# Mutations at the interface of a minibinder with TnpV

A methionine near the C-terminus of the Christensenella TnpV protein presents a long, flexible, nonpolar side chain. Its loop and a neighbouring, largely hydrophobic helix form the site addressed here by a 77-residue minibinder. Every structure and outcome below is a computed prediction, and none comes from measurement.

Target sequence: MIELNYLEEADGTMKPLLEVKETILPLTKYGLMRKKFLKEQMSAVYLSLQVTDSLYEHCREVETRAQDMKERVKKDLRALSKPPETEDFMEMVAYQNGIDHQAEEMVLKEIVYSKEIPTITMKKE

Starting binder sequence: MVLSPADRFLEKFVEKLERKFEELKKNGGSGGWTLKDLEKELEKYEKYLEKYDDDDELVRRIKKAIREILRKIRKSR

In silico complex, binder last:
Amino acid sequence: MIELNYLEEADGTMKPLLEVKETILPLTKYGLMRKKFLKEQMSAVYLSLQVTDSLYEHCREVETRAQDMKERVKKDLRALSKPPETEDFMEMVAYQNGIDHQAEEMVLKEIVYSKEIPTITMKKE
Amino acid sequence: MVLSPADRFLEKFVEKLERKFEELKKNGGSGGWTLKDLEKELEKYEKYLEKYDDDDELVRRIKKAIREILRKIRKSR
Repeated sequence: MIELNYLEEADGTMKPLLEVKETILPLTKYGLMRKKFLKEQMSAVYLSLQVTDSLYEHCREVETRAQDMKERVKKDLRALSKPPETEDFMEMVAYQNGIDHQAEEMVLKEIVYSKEIPTITMKKE
Repeated sequence: MVLSPADRFLEKFVEKLERKFEELKKNGGSGGWTLKDLEKELEKYEKYLEKYDDDDELVRRIKKAIREILRKIRKSR
């Protein structure tokens, strides 16, 4: 059985990417959101990254930065707003969800939905 | 000198496209592409970008870069 790697084109179609990588790990939540954001709101940047085979690497870098920032922000928010002293499971869940939502909002605004022009990494020698 | 983020992006974009052009011109197929495939792909993207207003400075500069590479491809025939 032949395994093929694919590159997504500007119109959403997939093109085979032979001999490029041993393994392509799927993007996760923030990486997929970044890809969709670029496609919908910064389509010229999206196309440029796609035609230079840089789209996956960019979205992977963004999702990694976003997840790292989210964990740092959650830590800071918990330090500023201590959890309730309660045995009520639902009250503790509400606290943690509030922290998570606040952290995610900041990460989306600052990293995932950033309109700053991305950097293209030059990997070849 | 100091390059803006847009200038830096465009510099690397052009560099990658020129590298791809030279590679395909030299022996007709690294990575499964021909020079004609590159030409078709760039024409497709140019046409797609033409339906967008040139209000975005980056869009205008990307279109210009694509047209320059297309000119080089067509001259190389």

In the starting model, binder helix 1 spans both parts of the site, reaching target Met122 in the loop and target Val51 on the helix. Binder helices 2 and 3 lie against target Ala44 and Leu47. Each design is compared with the parent sequence, meaning the best one so far.

## Design 1: Phe9Trp and Lys12Ile

Phe9Trp with Lys12Ile, both in binder helix 1, is predicted to weaken binding. Binder Phe9 lies between target Val45, Ser48 and Leu49 on the helix and target Ile117, Pro118 and Ile120 in the loop, while binder Lys12 rests against target Ile120 and Met122. The mutant cannot be placed reliably. Tryptophan may be too bulky, although the isoleucine could also be responsible.

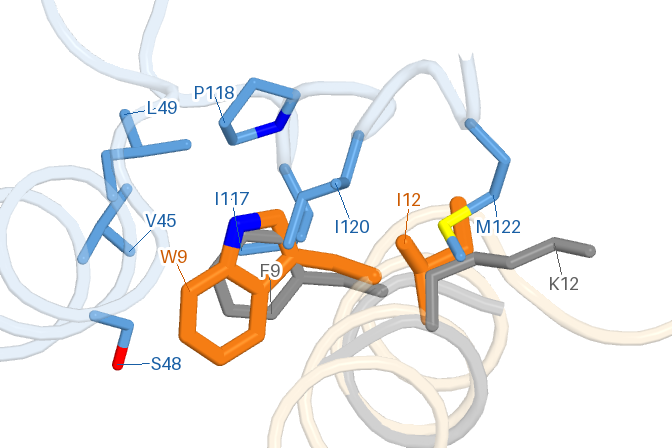
Phe9Trp and Lys12Ile overlaid on the parent pose near target Leu49, Ile120 and Met122, with old side chains gray, new ones orange and target residues blue. Here and below, any dashes link polar atoms that lie close in one sampled model; the text follows the consensus of the predictions, so the two can differ.

## Design 2: Arg19Val and Leu58Val

Predicted affinity falls with Arg19Val in helix 1 and Leu58Val in helix 3. The original side chains contact target Met122 and Ile117, respectively, and the mutant has no dependable pose. Valine is shorter than either and may not reach the target loop.

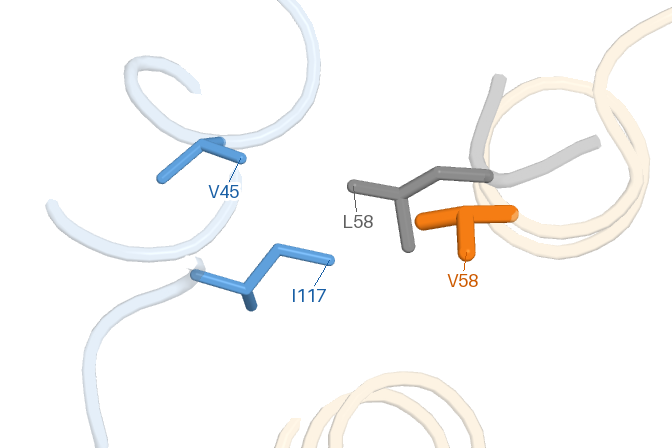
Leu58Val beside target Val45 and Ile117.

## Design 3: Ala6Leu and Leu49Gln

Combining Ala6Leu in helix 1 with Leu49Gln in helix 2 is expected to hurt. Binder Ala6 only grazes target Ile117, whereas binder Leu49 covers target Ala44 and Leu47. The new contacts are uncertain, but a polar amide plausibly suits that nonpolar patch poorly, and added bulk at position 6 may contribute.

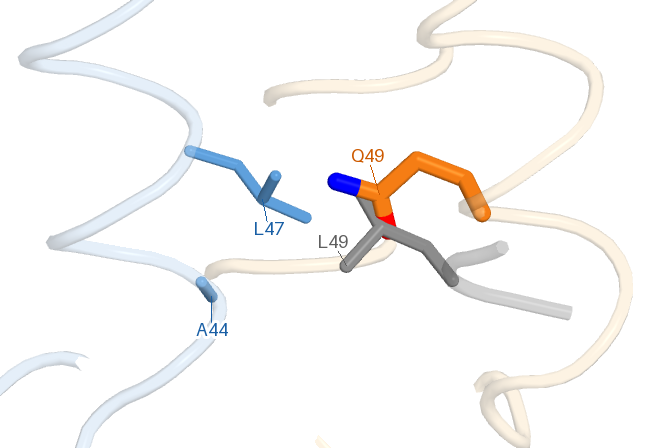
Leu49Gln beside target Ala44 and Leu47.

## Design 4: Tyr48Phe

Tyr48Phe, in helix 2, leaves predicted affinity essentially unchanged. The ring stays against target Leu47 and now also meets target Ser43, which suggests that the hydroxyl is dispensable. The parent sequence remains the starting one.

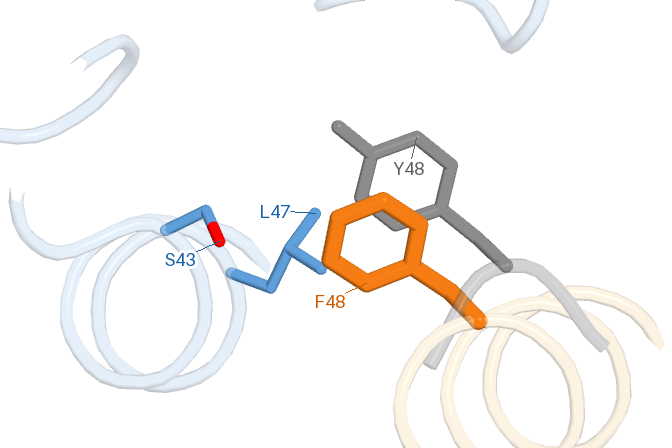
Tyr48Phe beside target Ser43 and Leu47.

## Design 5: Phe13Met and Val59Met

Phe13Met in helix 1 and Val59Met in helix 3 together lower predicted affinity. Binder Phe13 lies across target Ser48, Val51 and Thr52, and binder Val59 meets target Ala44. No convincing complex emerges for the mutant. Flexible methionines may fit the target helix less well than a rigid ring and a compact valine.

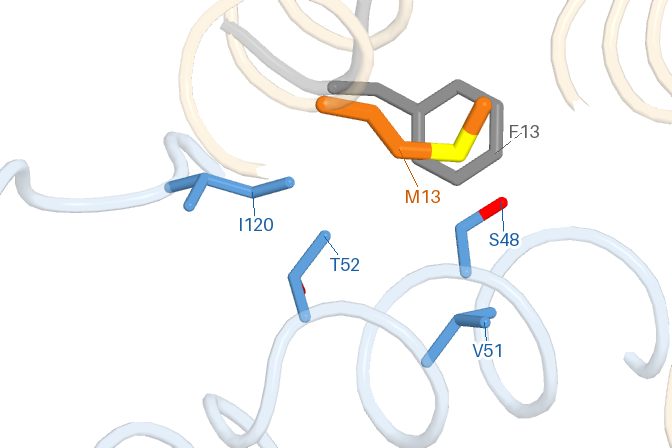
Phe13Met with target Ser48, Val51, Thr52 and Ile120.

## Design 6: Ala6Val and Lys20His

The helix 1 pair Ala6Val and Lys20His is predicted to weaken binding. Binder Ala6 lies at the fringe of target Ile117, and binder Lys20 forms a salt bridge with target Asp53. The mutant's placement is unresolved. Histidine, shorter and mostly neutral, would probably lose the charge pair, and valine favors helices less than alanine does.

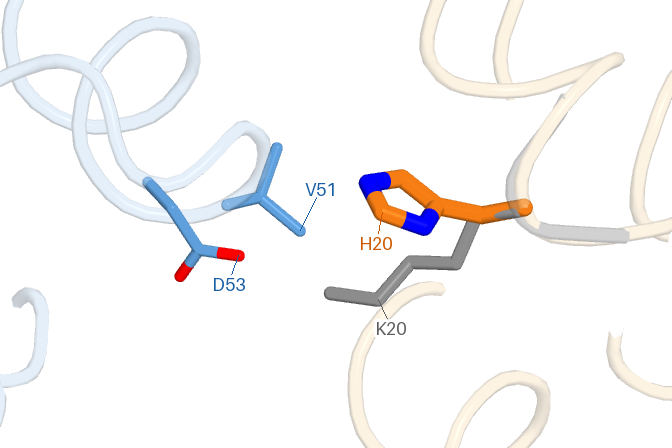
Lys20His overlaid on the parent pose near target Val51 and Asp53.

## Design 7: Pro5Phe and Lys16His

With Pro5Phe and Lys16His in helix 1, predicted affinity falls. Binder Pro5 just brushes target Ile117. Binder Lys16 runs along target Thr52, Ile120 and Met122, forming hydrogen bonds with target Ser54 and the backbone of target Thr121. Histidine probably cannot match that reach, but without a reliable model the cause stays open.

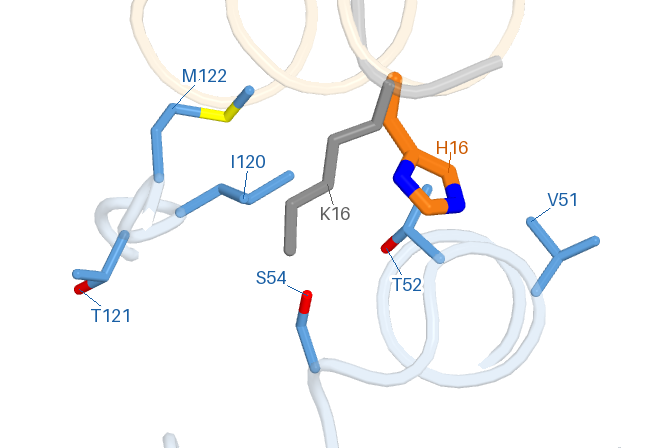
Lys16His overlaid on the parent pose near target Thr52, Ser54, Thr121 and Met122.

## Design 8: Phe9Met

Phe9Met alone is expected to hurt. The binder loses the ring that bridges the target helix at Val45 and Leu49 and the target loop at Ile117 and Ile120, and no trustworthy pose results. In this background, a flexible chain may anchor helix 1 less firmly. The parent sequence is still the starting one.

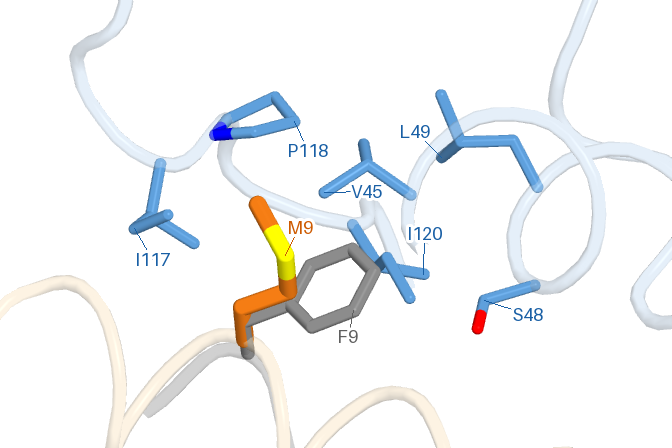
Phe9Met overlaid on the parent pose among target Val45, Leu49, Ile117 and Ile120.

## Design 9: Lys12Ala and Tyr48Phe

Lys12Ala in helix 1 with Tyr48Phe in helix 2 is predicted to strengthen binding. Binder Ala12 keeps the lysine's contacts with target Ile120 and Met122, while binder Phe48 again touches target Ser43 as well as Leu47. Because Tyr48Phe alone is neutral, the gain points to Lys12Ala, by itself or in concert with it. A small, uncharged, helix-favoring residue may sit more comfortably against the nonpolar loop side chains. Both mutations enter the parent sequence.

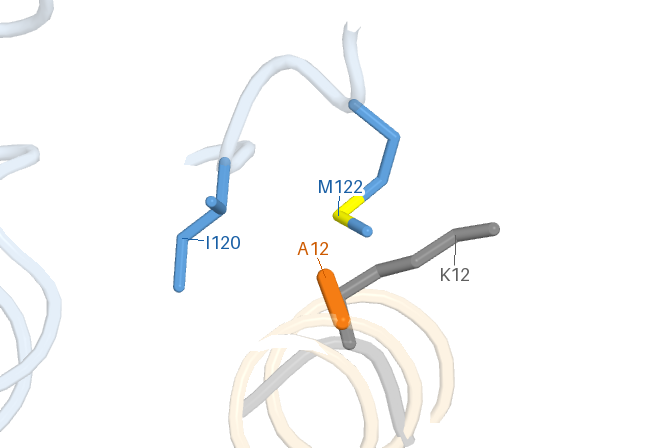
Lys12Ala beside target Ile120 and Met122.

## Design 10: Pro5Ala and Tyr52Ala

Predicted affinity rises with Pro5Ala in helix 1 and Tyr52Ala in a binder loop. Binder Ala5 settles against target Ile117, which the proline hardly reaches. Binder position 52 gives up a hydrogen bond to target Ser43 and keeps only a glancing contact.

The pose also shifts. Binder Phe48 gains target Tyr46, binder Leu49 gains target Ser43, and binder Lys16 gains target Val51. Binder Phe13 and Lys16 leave target Thr52, and binder Glu15 leaves target Met122. The smaller side chains may allow closer seating on the target helix, though neither mutation can be credited separately. Both are carried forward.

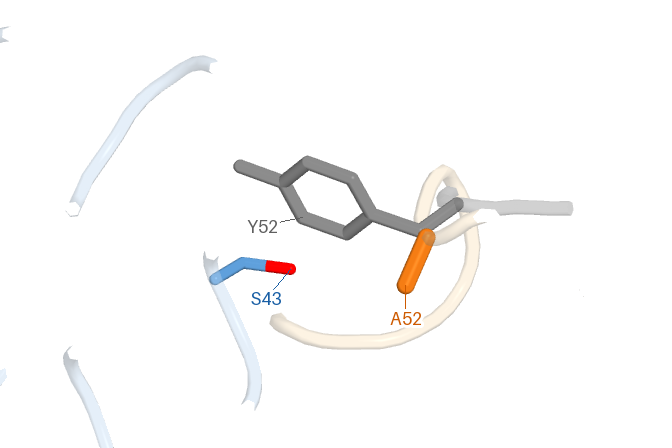
Tyr52Ala near target Ser43, with the previous binder overlaid on the new pose.

## Design 11: Phe13Gly and Ala52Leu

Phe13Gly in helix 1 and Ala52Leu in the loop are expected to hurt badly. Binder Phe13 now covers target Leu47, Ser48 and Val51, and binder Ala52 skims target Ser43. The mutant finds no credible position. Glycine removes the aromatic surface and tends to destabilize helices, a likely cause, although the leucine may also interfere.

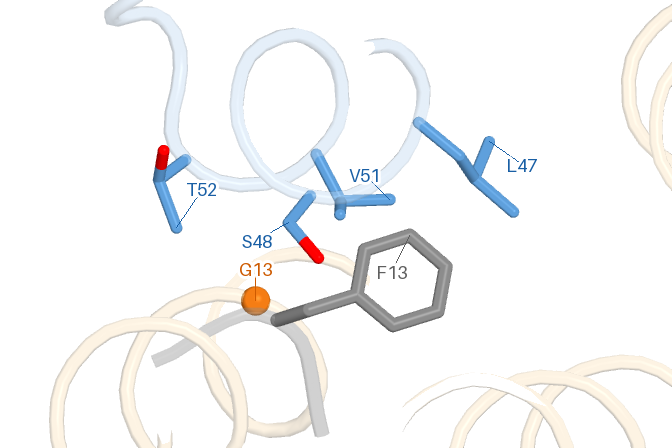
Phe13Gly with target Leu47, Ser48, Val51 and Thr52.

## Design 12: Ala6Glu and Trp33Met

Ala6Glu in helix 1 and Trp33Met in a loop make little difference to predicted affinity. Binder position 6 stays marginal to target Ile117, and neither side chain at binder position 33 holds a lasting contact. The pose moves, reversing the gains and losses listed for the shift in design 10, so that exchange of contacts alone probably does not explain the earlier improvement. Neither mutation is kept.

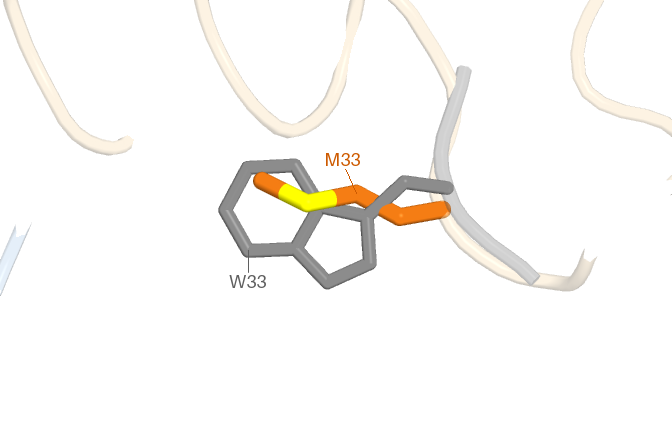
Trp33Met with the previous binder overlaid on the new pose and no target residue near enough to draw.

## Design 13: Lys16Arg and Leu17Phe

Predicted affinity falls sharply with Lys16Arg and Leu17Phe in helix 1. In the parent sequence, binder Lys16 lies against target Val51 and now forms the salt bridge with target Asp53, while binder Leu17 scarcely meets that valine. The mutant's contacts cannot be established. Since arginine preserves the charge, its different shape or the larger phenylalanine may be the difficulty.

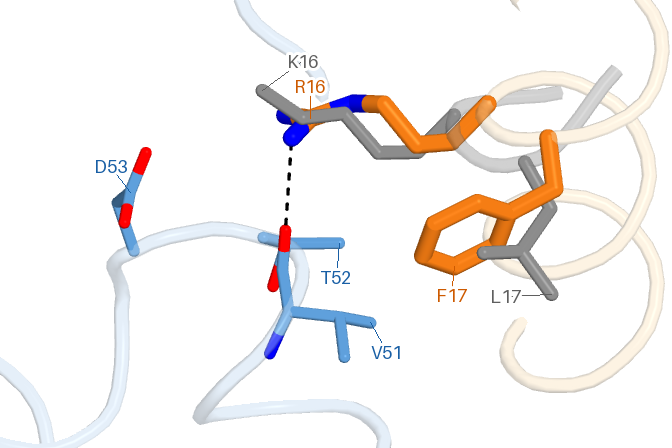
Lys16Arg and Leu17Phe near target Val51, Thr52 and Asp53.

## Design 14: Lys16Ile and Lys20Leu

Lys16Ile with Lys20Leu, both in helix 1, is predicted to weaken binding greatly. Binder Lys20 no longer has a persistent partner, whereas binder Lys16 pairs with target Asp53. The mutant lacks a well-defined pose. Removing both charges may leave that aspartate uncompensated, and the parent sequence keeps its lysines.

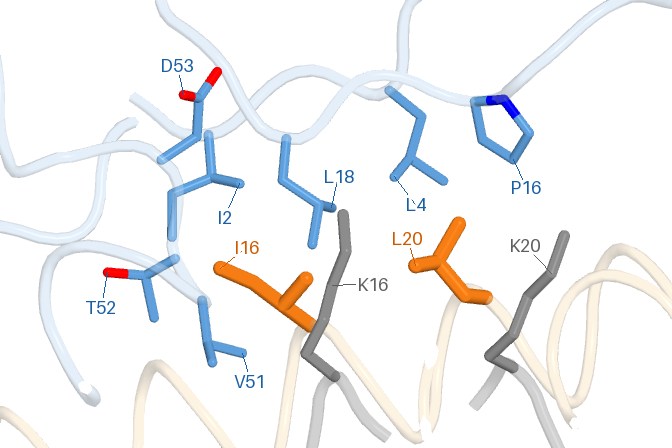
Lys16Ile and Lys20Leu with target residues including Val51, Thr52 and Asp53.

## Design 15: Phe9Tyr and Ile62Val

Phe9Tyr in helix 1 and Ile62Val in helix 3 bring a large fall in predicted affinity. Binder Phe9 still sits between the target helix and loop, and binder Ile62 contacts target Ala44. The mutant cannot be modelled in place with confidence. Burying a hydroxyl among mostly nonpolar residues could be costly, and the shorter valine may loosen packing.

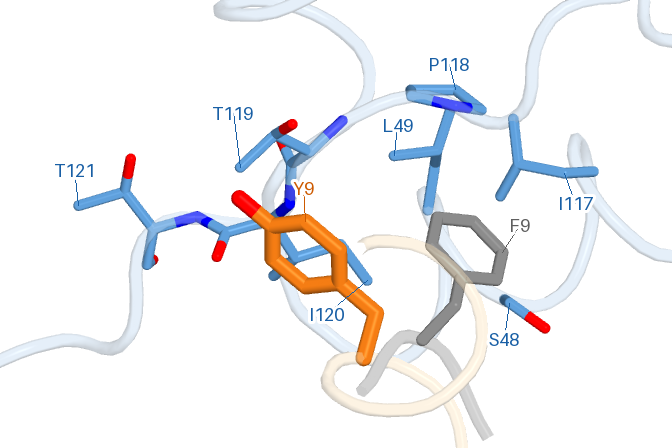
Phe9Tyr overlaid on the parent pose among target Ser48, Leu49, Pro118 and Ile120.

## Design 16: Phe9Met

On the current parent sequence, Phe9Met is predicted to strengthen binding greatly, and it is kept. Binder Met9 touches the same target residues as the phenylalanine: Val45, Ser48, Leu49, Ile117, Pro118 and Ile120. The contacts therefore explain neither the gain nor the opposite result in design 8. The intervening mutations may seat the binder so that an adaptable chain fits this pocket better than a ring.

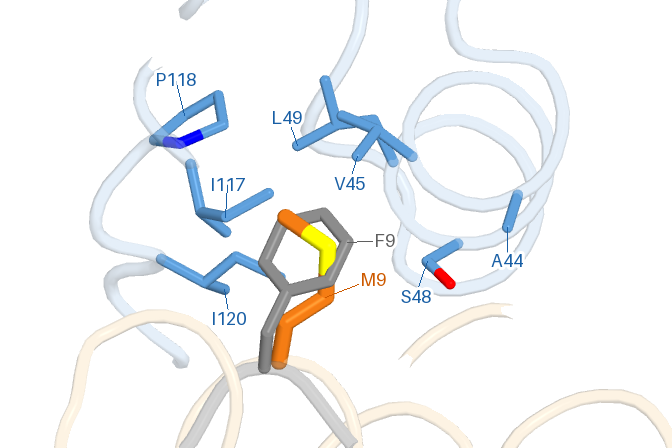
Phe9Met among target Val45, Ser48, Leu49, Ile117, Pro118 and Ile120.

## The resulting binder and the preferences of the site

Design 16 is the best overall. It carries Pro5Ala, Phe9Met, Lys12Ala, Tyr48Phe and Tyr52Ala, with a confidently modelled interface and predicted binding far stronger than at the start.

Final binder sequence: MVLSAADRMLEAFVEKLERKFEELKKNGGSGGWTLKDLEKELEKYEKFLEKADDDDELVRRIKKAIREILRKIRKSR

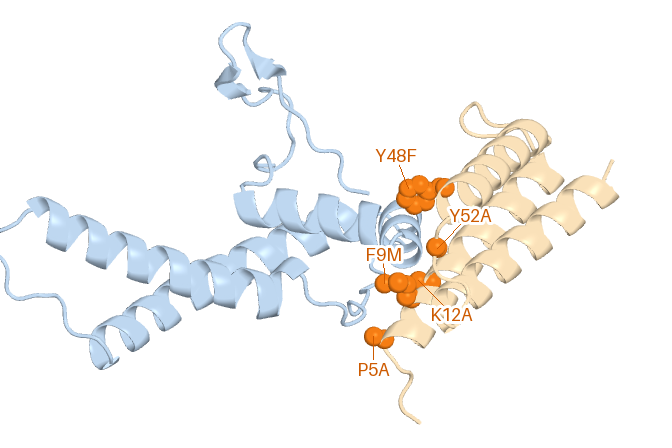
The whole final complex, with the target pale blue, the binder pale orange and side chains that differ from the start as orange spheres.

The predictions favor a nonpolar side chain at binder position 9 that bridges the target's helix and loop. Methionine is preferred once the other retained mutations are present, and phenylalanine in the starting background. Nearby, alanines at binder positions 5 and 12 suit target Ile117, Ile120 and Met122. Binder Phe13, Tyr45, Phe48 and Leu49 supply aromatic and aliphatic cover for the target helix from Lys39 to Val51, with a small residue at binder position 52. In the final model, binder Lys16 and Arg19 form salt bridges with target Asp53 and Glu125, respectively.

The predictions disfavor designs with tryptophan or tyrosine at binder position 9, no ring at 13, a replacement for lysine at 16, glutamine at 49, or shortened side chains in helix 3. Each of these cautions rests on paired mutations, so individual blame is uncertain. The two outcomes for Phe9Met also suggest retesting a rejected mutation after its surroundings change.